# Ranking minibinder variants against invasion protein IagB

The target is invasion protein IagB from Burkholderiaceae.

Target sequence: MRPSLRATVVASLTAAAVTTNAPAFADCFDDAATYHHVNADVLRAIAWEESNNRADARRTNTNGSVDYGLMQINSVHLDTLARFGIGTEDLMVACKSVYIAAWHLQRQMAKYGNTWAAIGAYHSATPALRDAYASRIAVKLNALKDAREAKQSRR

Starting binder: MLKHLSFRTKQKLLALSNYFPEEVIEELFRRVEGASQAAAQAHIRRAARENGYVEKPYRYSGDDSSSDD

Predicted structure:
């Protein structure tokens, strides 16, 4: 009897985790960042913070607003985006969400300069919430930098 | 309404909206509303030239394929 070696079913758990490690939209961050003149790693950190890199994320907030997609773009922006013919269906498409988020971040940079305040303002203009968000993004930026350096040193 | 335009064209309008005065962007919207895709692109190019905006290359192809979108 050979009871020991048919544990290959466990491998399917690792396949589910792969969607968070190498998402299909990874190249869109660099493209959108270049297009809208923002930092690509900031966009990556926002996607990680907001949705844990899930393009299908959707959350209803306590005030009734909805956060859509990979970049968790809030429904308060829908009237502005509708002027450009952009709706909720676009926000739920990963690469489109990244481009719209890059535009939104650039608007904050125009207002606050290329500063941590601009990054925090992606989430909230309220100073306490803005600055707390910027701190969370800074932590994720450092983690992304460390992961890239570790990967390069293994060469 | 601008829903008939490609996402590429909508991104060009979004990008310009960060740099143009409100009256310039509103006139551009009036010109592109109801325009064909090609005519809208021409209006955007002209507005960019007349206002000193240097257009960036747009690299997202999912607008035409949508398979990964």
């Amino acid at each position: 009897m050979r009871p020991s070696l048919r544990a290959t079913v466990v491998a399917s758990l690792t396949a589910a985790a792969v969607t968070t490690n190498a998402p299909a939209f990874a190249d869109c961050f660099d493209d959108a960042a270049t297009y809208h003149h923002v930092n690509a790693d900031v966009l990556r950190a926002i996607a990680w913070e907001e949705s844990n890199n899930r393009a299908d994320a959707r959350r209803t907030n306590t005030n009734g607003s909805v956060d859509y997609g990979l970049m968790q773009i809030n429904s308060v922006h829908l009237d502005t985006l509708a002027r450009f013919g952009i709706g909720t269906e676009d926000l739920m498409v990963a690469c489109k969400s990244v481009y719209i988020a890059a535009w939104h971040l650039q608007r904050q940079m125009a207002k606050y300069g290329n500063t941590w305040a601009a990054i925090g303002a992606y989430h909230s203009a309220t100073p306490a919430l803005r600055d707390a968000y910027a701190s969370r993004i800074a932590v994720k930026l450092n983690a992304l930098k460390d992961a890239r350096e570790a990967k390069q040193s293994r060469r | 309404m601008l829903k008939h335009l490609s996402f590429r064209t909508k991104q060009k309008l979004l990008a310009l909206s960060n740099y143009f005065p409100e009256e310039v962007i509103e006139e551009l919207f009036r010109r592109v509303e109801g325009a064909s895709q090609a005519a809208a692109q021409a209006h955007i190019r002209r507005a960019a030239r007349e206002n000193g905006y240097v257009e960036k290359p747009y690299r997202y192809s999912g607008d035409d394929s949508s398979s990964d979108d």

All structures and binding changes here are computed predictions, and none is confirmed by measurement.

## 1. E22V

Problem: Would you keep the E22V mutant or drop it?

Solution: Drop it; predicted binding suffers greatly. Glu22, in the binder's second helix, forms a salt bridge with target Arg83. Valine has no charge to offer, which may explain the loss, although the mutant cannot be placed reliably on the target. The starting design remains the current lead.

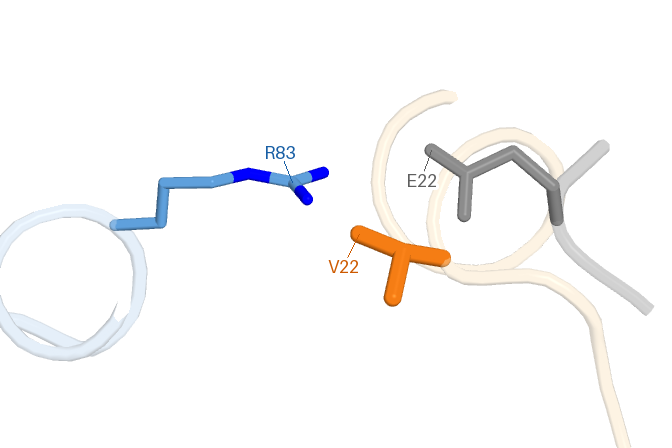
E22V laid onto the starting pose beside target Arg83, with the old side chain gray, the new one orange and target residues blue. Throughout, dashed lines are the polar contacts of just the one model drawn; the description keeps to bonds found in a majority of the models.

## 2. Q11M+L14R

Problem: Would ordering Q11M+L14R give you a better binder than the current lead?

Solution: No, a far worse one is predicted, with no dependable bound structure. In the binder's first helix, Gln11 normally hydrogen-bonds to target His36, while Leu14 sits against target Phe84, Ile86 and Trp103. Burying arginine's charge in that nonpolar patch is probably costly, but neither replacement is tested alone.

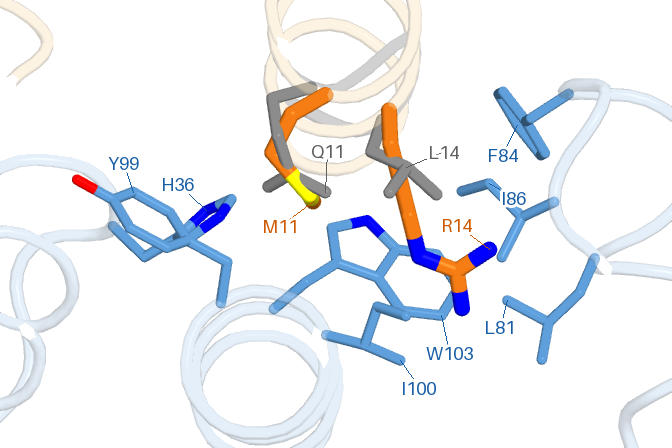
Q11M+L14R amid target His36, Phe84, Ile86, Tyr99 and Trp103.

## 3. Q11M+N18S

Problem: Is binding lost with Q11M+N18S?

Solution: No, it is predicted to be preserved, and the current lead stays. Binder Met11 exchanges the hydrogen bond for broader packing against target Tyr35, His36, Tyr99 and Ile100. Binder Ser18 bonds to target Trp103 as asparagine does, though neighboring Ser17 stops doing so. The gains and losses seem to cancel.

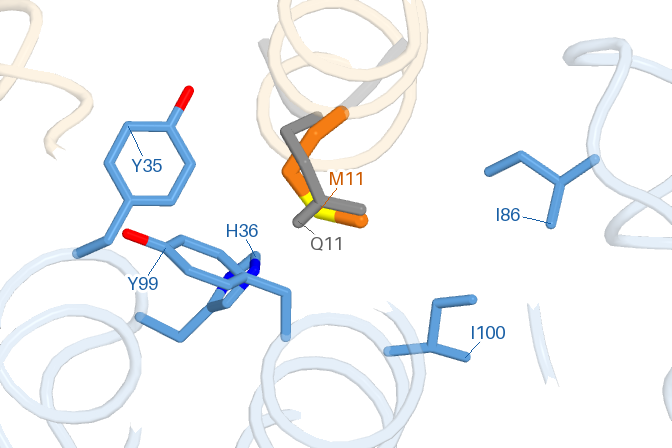
Q11M with target Tyr35, His36, Tyr99 and Ile100.

## 4. Y58L

Problem: How would you rate the effect of Y58L on binding?

Solution: Beneficial, the prediction says, and this mutant becomes the current lead. In the binder's C-terminal loop, Leu58 meets the same target residues as tyrosine, Tyr35 and Tyr99. A smaller nonpolar side chain may fit their rings better, but the contacts alone do not explain the gain.

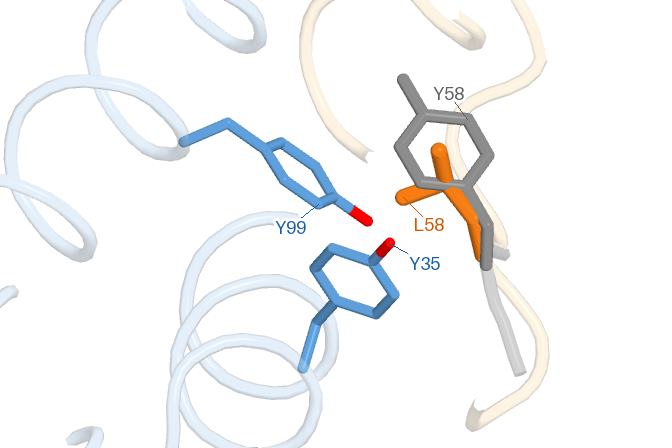
Y58L beside target Tyr35 and Tyr99.

## 5. Y60N+D63Y

Problem: Would Y60N+D63Y be a gain or a loss for binding?

Solution: A predicted loss. The binder's loop residue Tyr60 lies against target Cys95, Lys96 and Tyr99, whereas Asn60 only grazes target Asp31. Binder Tyr63 picks up Cys95 and Lys96, but apparently cannot make up for the missing ring at position 60.

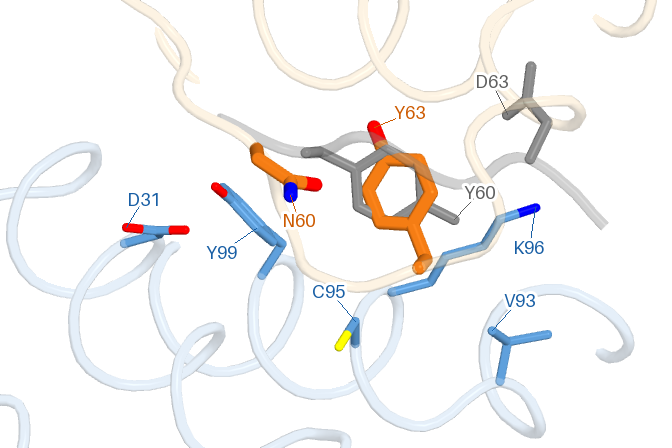
Y60N+D63Y near target Asp31, Cys95, Lys96 and Tyr99.

## 6. S17V+N18E

Problem: Would you keep S17V+N18E or drop it?

Solution: Drop it; modelled binding suffers. Both first-helix positions give up hydrogen bonds to target Trp103. Binder Val17 still meets target Phe84, and Glu18 gains a salt bridge with target Arg107. An exposed charge pair may be too little compensation for both bonds.

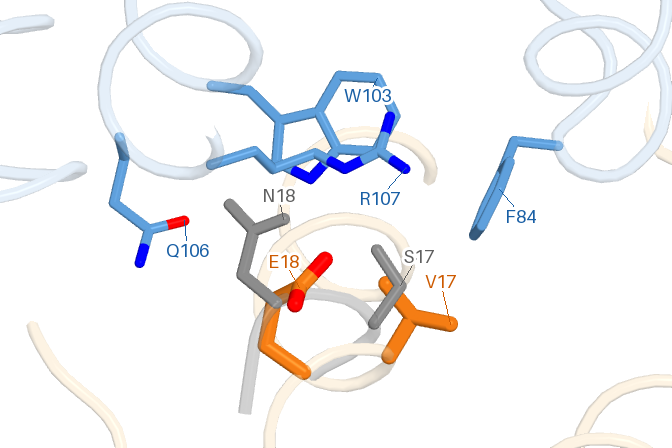
S17V+N18E with target Phe84, Trp103 and Arg107.

## 7. Q11T+K12W

Problem: Would ordering Q11T+K12W give you a better binder?

Solution: No, it is computed to be far worse. The shorter binder Thr11 still touches target Tyr99 but loses the bond to His36, and binder Tyr60 loses its backbone bond to Tyr99. Binder Trp12, like lysine, only brushes target Tyr35, so its bulk seems to buy nothing.

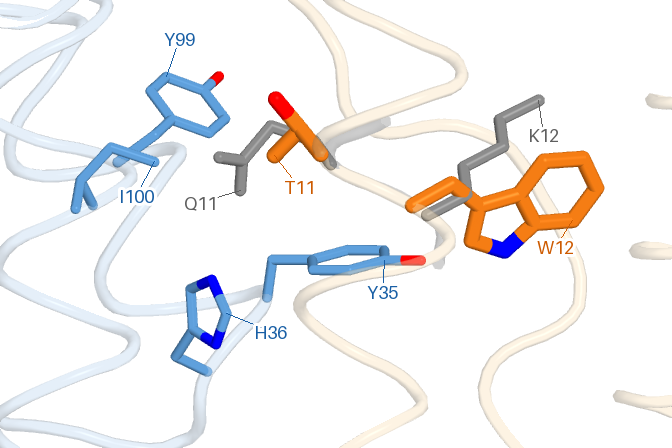
Q11T+K12W near target Tyr35, His36 and Tyr99.

## 8. F29M+K56P+R59K

Problem: Is binding lost with F29M+K56P+R59K?

Solution: No, a gain is predicted, and all three join the current lead. Binder Pro56 keeps target Tyr35 and rests against His37 instead of hydrogen-bonding to it, perhaps also stiffening the loop. Binder Met29 leaves target Arg83 but keeps Phe84, which binder Ile25 now reaches too. Binder Lys59 retains target Asp31. No single replacement can take the credit.

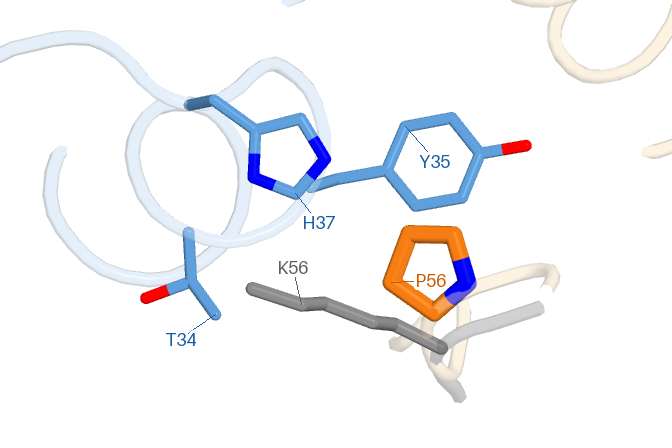
K56P beside target Thr34, Tyr35 and His37.

## 9. L14W+Y19H+M29W

Problem: How would you rate L14W+Y19H+M29W for binding?

Solution: Very harmful, according to the prediction. Binder Trp14 reaches target Ile86 and Ile100 but leaves Leu81, while binder Trp29 and Ile25 both lose target Phe84. Binder position 19 stays peripheral. Two bulky rings may overcrowd the area around Phe84.

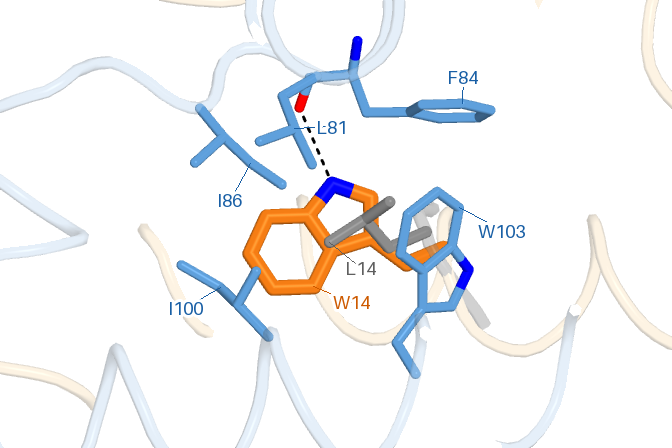
L14W among target Leu81, Phe84, Ile86, Ile100 and Trp103.

## 10. A15V+I25L

Problem: Would A15V+I25L be a gain or a loss for binding?

Solution: Neither one, as modelled, so the current lead stands. Binder Val15 keeps target Tyr35 and adds His36, and binder Leu25 meets target Phe84 as isoleucine does. These modest nonpolar replacements appear to be tolerated.

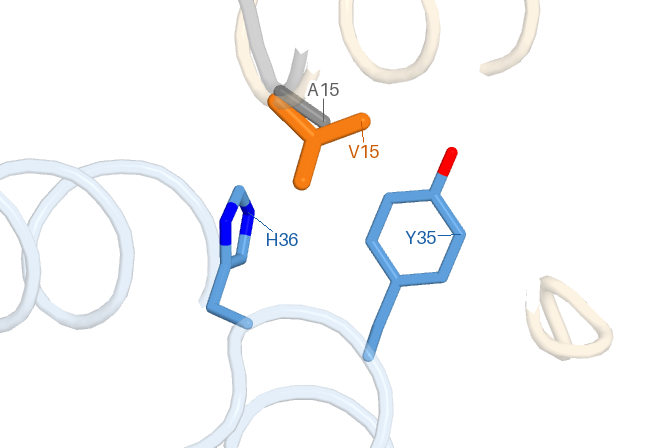
A15V beside target Tyr35 and His36.

## 11. S17I+L58M

Problem: Would you keep S17I+L58M or drop it?

Solution: Either way; predicted binding hardly shifts, and the pair is not carried forward. Binder Ile17 trades a hydrogen bond to target Trp103 for packing against it, plausibly an even exchange. Binder Met58 preserves leucine's contacts with target Tyr35 and Tyr99.

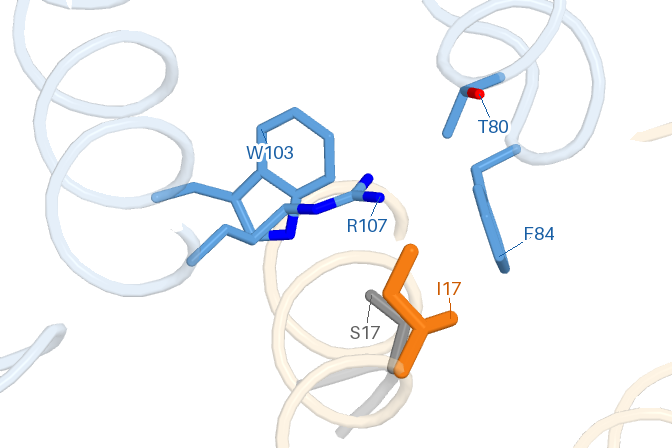
S17I with target Phe84 and Trp103.

## 12. L2Y+A15Y+M29F

Problem: Would ordering L2Y+A15Y+M29F give you a better binder?

Solution: No, a worse one is expected. Binder Tyr15 adds target His36 and a hydrogen bond to His37, binder Tyr2 keeps target Phe84, and binder Phe29 regains target Arg83. However, the binder's Leu14 and Ile25 lose target Leu81 and Phe84, respectively. The larger rings may disturb nearby packing, though the cause is unclear.

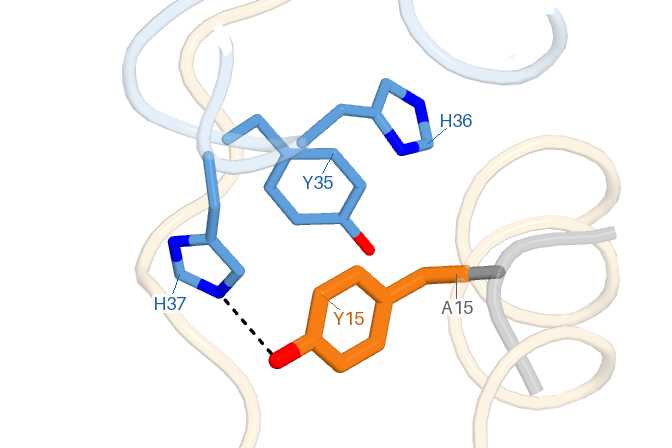
A15Y with target Tyr35, His36 and His37.

## 13. M29Y+P57Y+Y60W

Problem: Is binding lost with M29Y+P57Y+Y60W?

Solution: Yes, computed binding declines steeply. Binder Trp60 still touches target Tyr99 but loses the backbone bond to it, along with Cys95 and Lys96. Binder Tyr29 leaves target Phe84, and binder Tyr57 finds no lasting partner. Loosening two separate patches probably accounts for the drop.

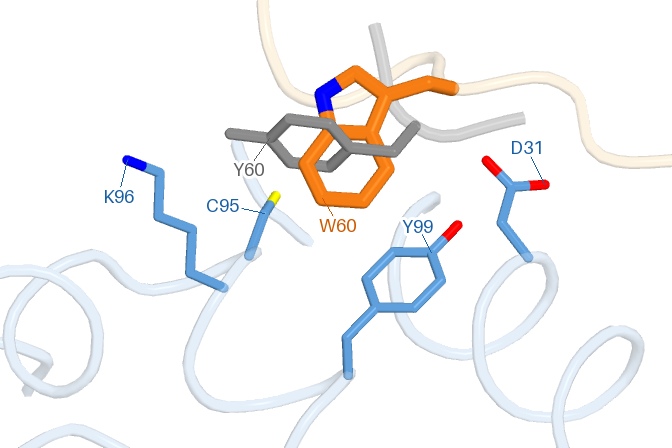
Y60W near target Cys95, Lys96 and Tyr99.

## 14. N18L

Problem: How would you rate N18L for binding?

Solution: Neutral, going by the prediction, so the current lead is unchanged. Binder Leu18 cannot form asparagine's hydrogen bond to target Trp103, but lies against Trp103, Gln106 and Arg107. Packing can apparently stand in for the polar contact here.

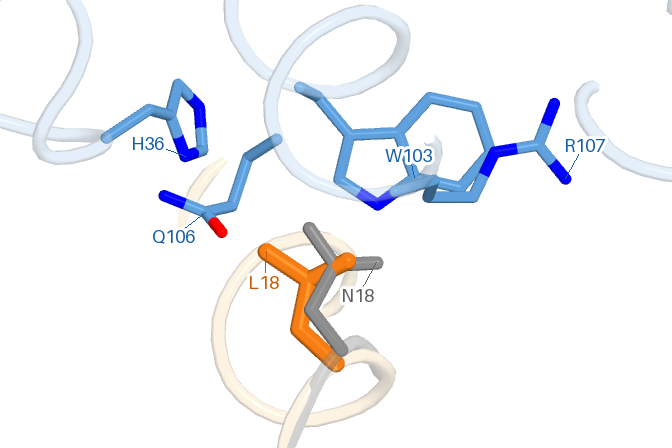
N18L with target Trp103, Gln106 and Arg107.

## 15. L14Y+N18I+E26Q

Problem: Would L14Y+N18I+E26Q be a gain or a loss for binding?

Solution: A large predicted loss. Binder Tyr14 touches more of the nonpolar patch, yet binder positions 14, 17 and 18 all lose hydrogen bonds to target Trp103. Binder Ile18 packs there instead, and Gln26 remains barely within reach of target Arg83. As with tryptophan, a ring at position 14 may shift the helix, although that replacement is not isolated.

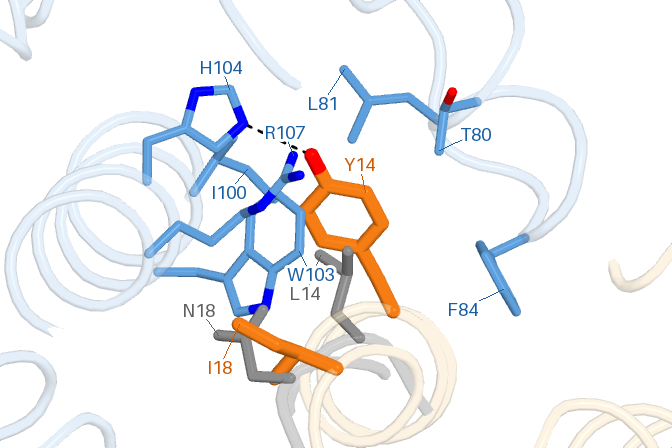
L14Y+N18I among target Leu81, Phe84, Ile100, Trp103 and Arg107.

## 16. F7D

Problem: Would you keep F7D or drop it?

Solution: Drop it; predicted binding falls sharply. Phe7, in the binder's first helix, covers target Lys96, Tyr99 and Ile100. Aspartate forms a salt bridge with Lys96, but abandons the other two and sits near the like charge of target Asp90. Binder Gln11 also loses its contacts. Lost nonpolar packing and repulsion probably outweigh the new bridge.

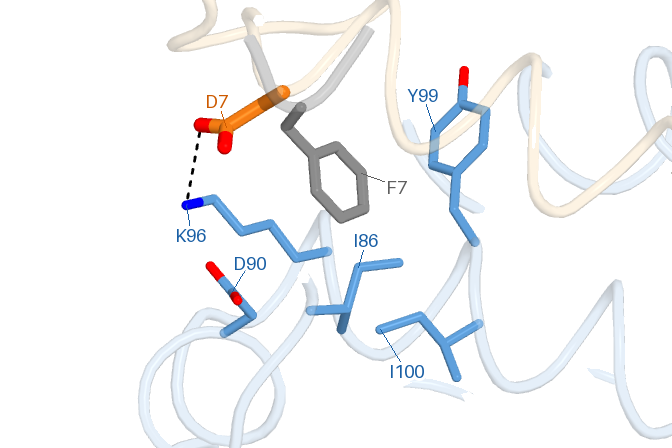
F7D near target Asp90, Lys96, Tyr99 and Ile100.

## 17. I25F+E55F

Problem: Would ordering I25F+E55F give you a better binder?

Solution: Yes, a better one is predicted, and it becomes the current lead. Phe25, in the binder's second helix, sets a ring against target Phe84. In the binder's loop, Phe55 reaches target Tyr35, where glutamate has no stable contact. Either aromatic pairing, or both, could supply the gain.

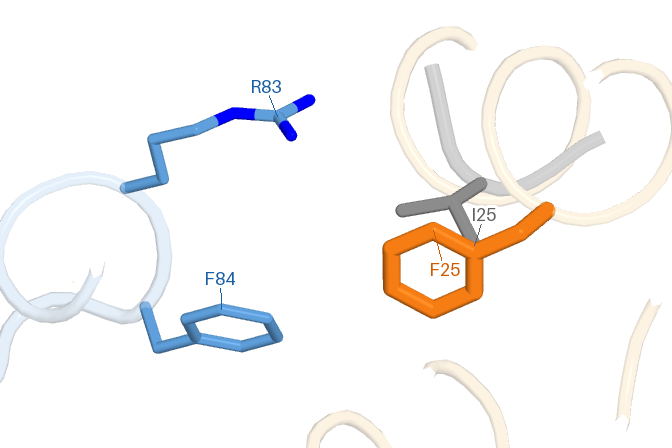
I25F beside target Arg83 and Phe84.

## 18. Q11M+V32I+P56L

Problem: Is binding lost with Q11M+V32I+P56L?

Solution: Yes, modelled binding declines. Binder Met11 loses the bond to target His36, this time without the broader packing seen in mutant 3. Binder Leu56 swaps target Thr34 for His37 and may loosen the loop, while binder position 32 stays off the interface.

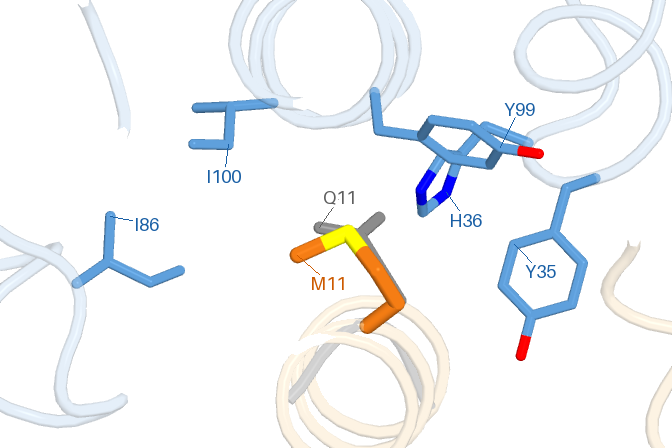
Q11M near target Tyr35, His36 and Tyr99.

## What IagB wants from a binder

The best design is mutant 17, which carries I25F+F29M+E55F+K56P+Y58L+R59K and is predicted to bind far better than the start.

Final binder: MLKHLSFRTKQKLLALSNYFPEEVFEELMRRVEGASQAAAQAHIRRAARENGYVFPPLKYSGDDSSSDD

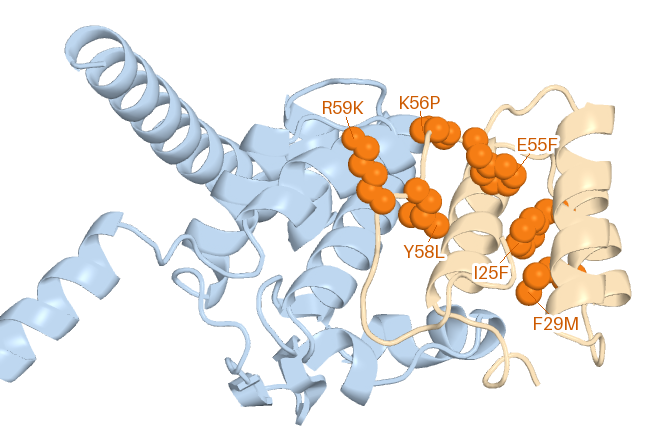
The final complex, with the target pale blue, the binder pale orange and side chains that differ from the start as orange spheres.

On the binder's first helix, the predictions favor phenylalanine at 7 against target Tyr99 and Ile100, and leucine at 14 against target Phe84, Ile86 and Trp103. Position 11 suits glutamine, which bonds to target His36. Positions 17 and 18 each appear to accept either a hydrogen bond or nonpolar packing at Trp103.

On the second helix, they favor keeping Glu22 and setting Phe25 and Met29 against target Phe84. In the binder's loop, they favor Phe55, Pro56 and Leu58 around target Tyr35, with Tyr60 against target Cys95, Lys96 and Tyr99.

They disfavor aspartate at binder position 7 and valine at 22. On the weaker evidence of combined replacements, they also disfavor charge or large rings at 14, aromatic side chains at 29, and exchanging Tyr60 for asparagine or tryptophan.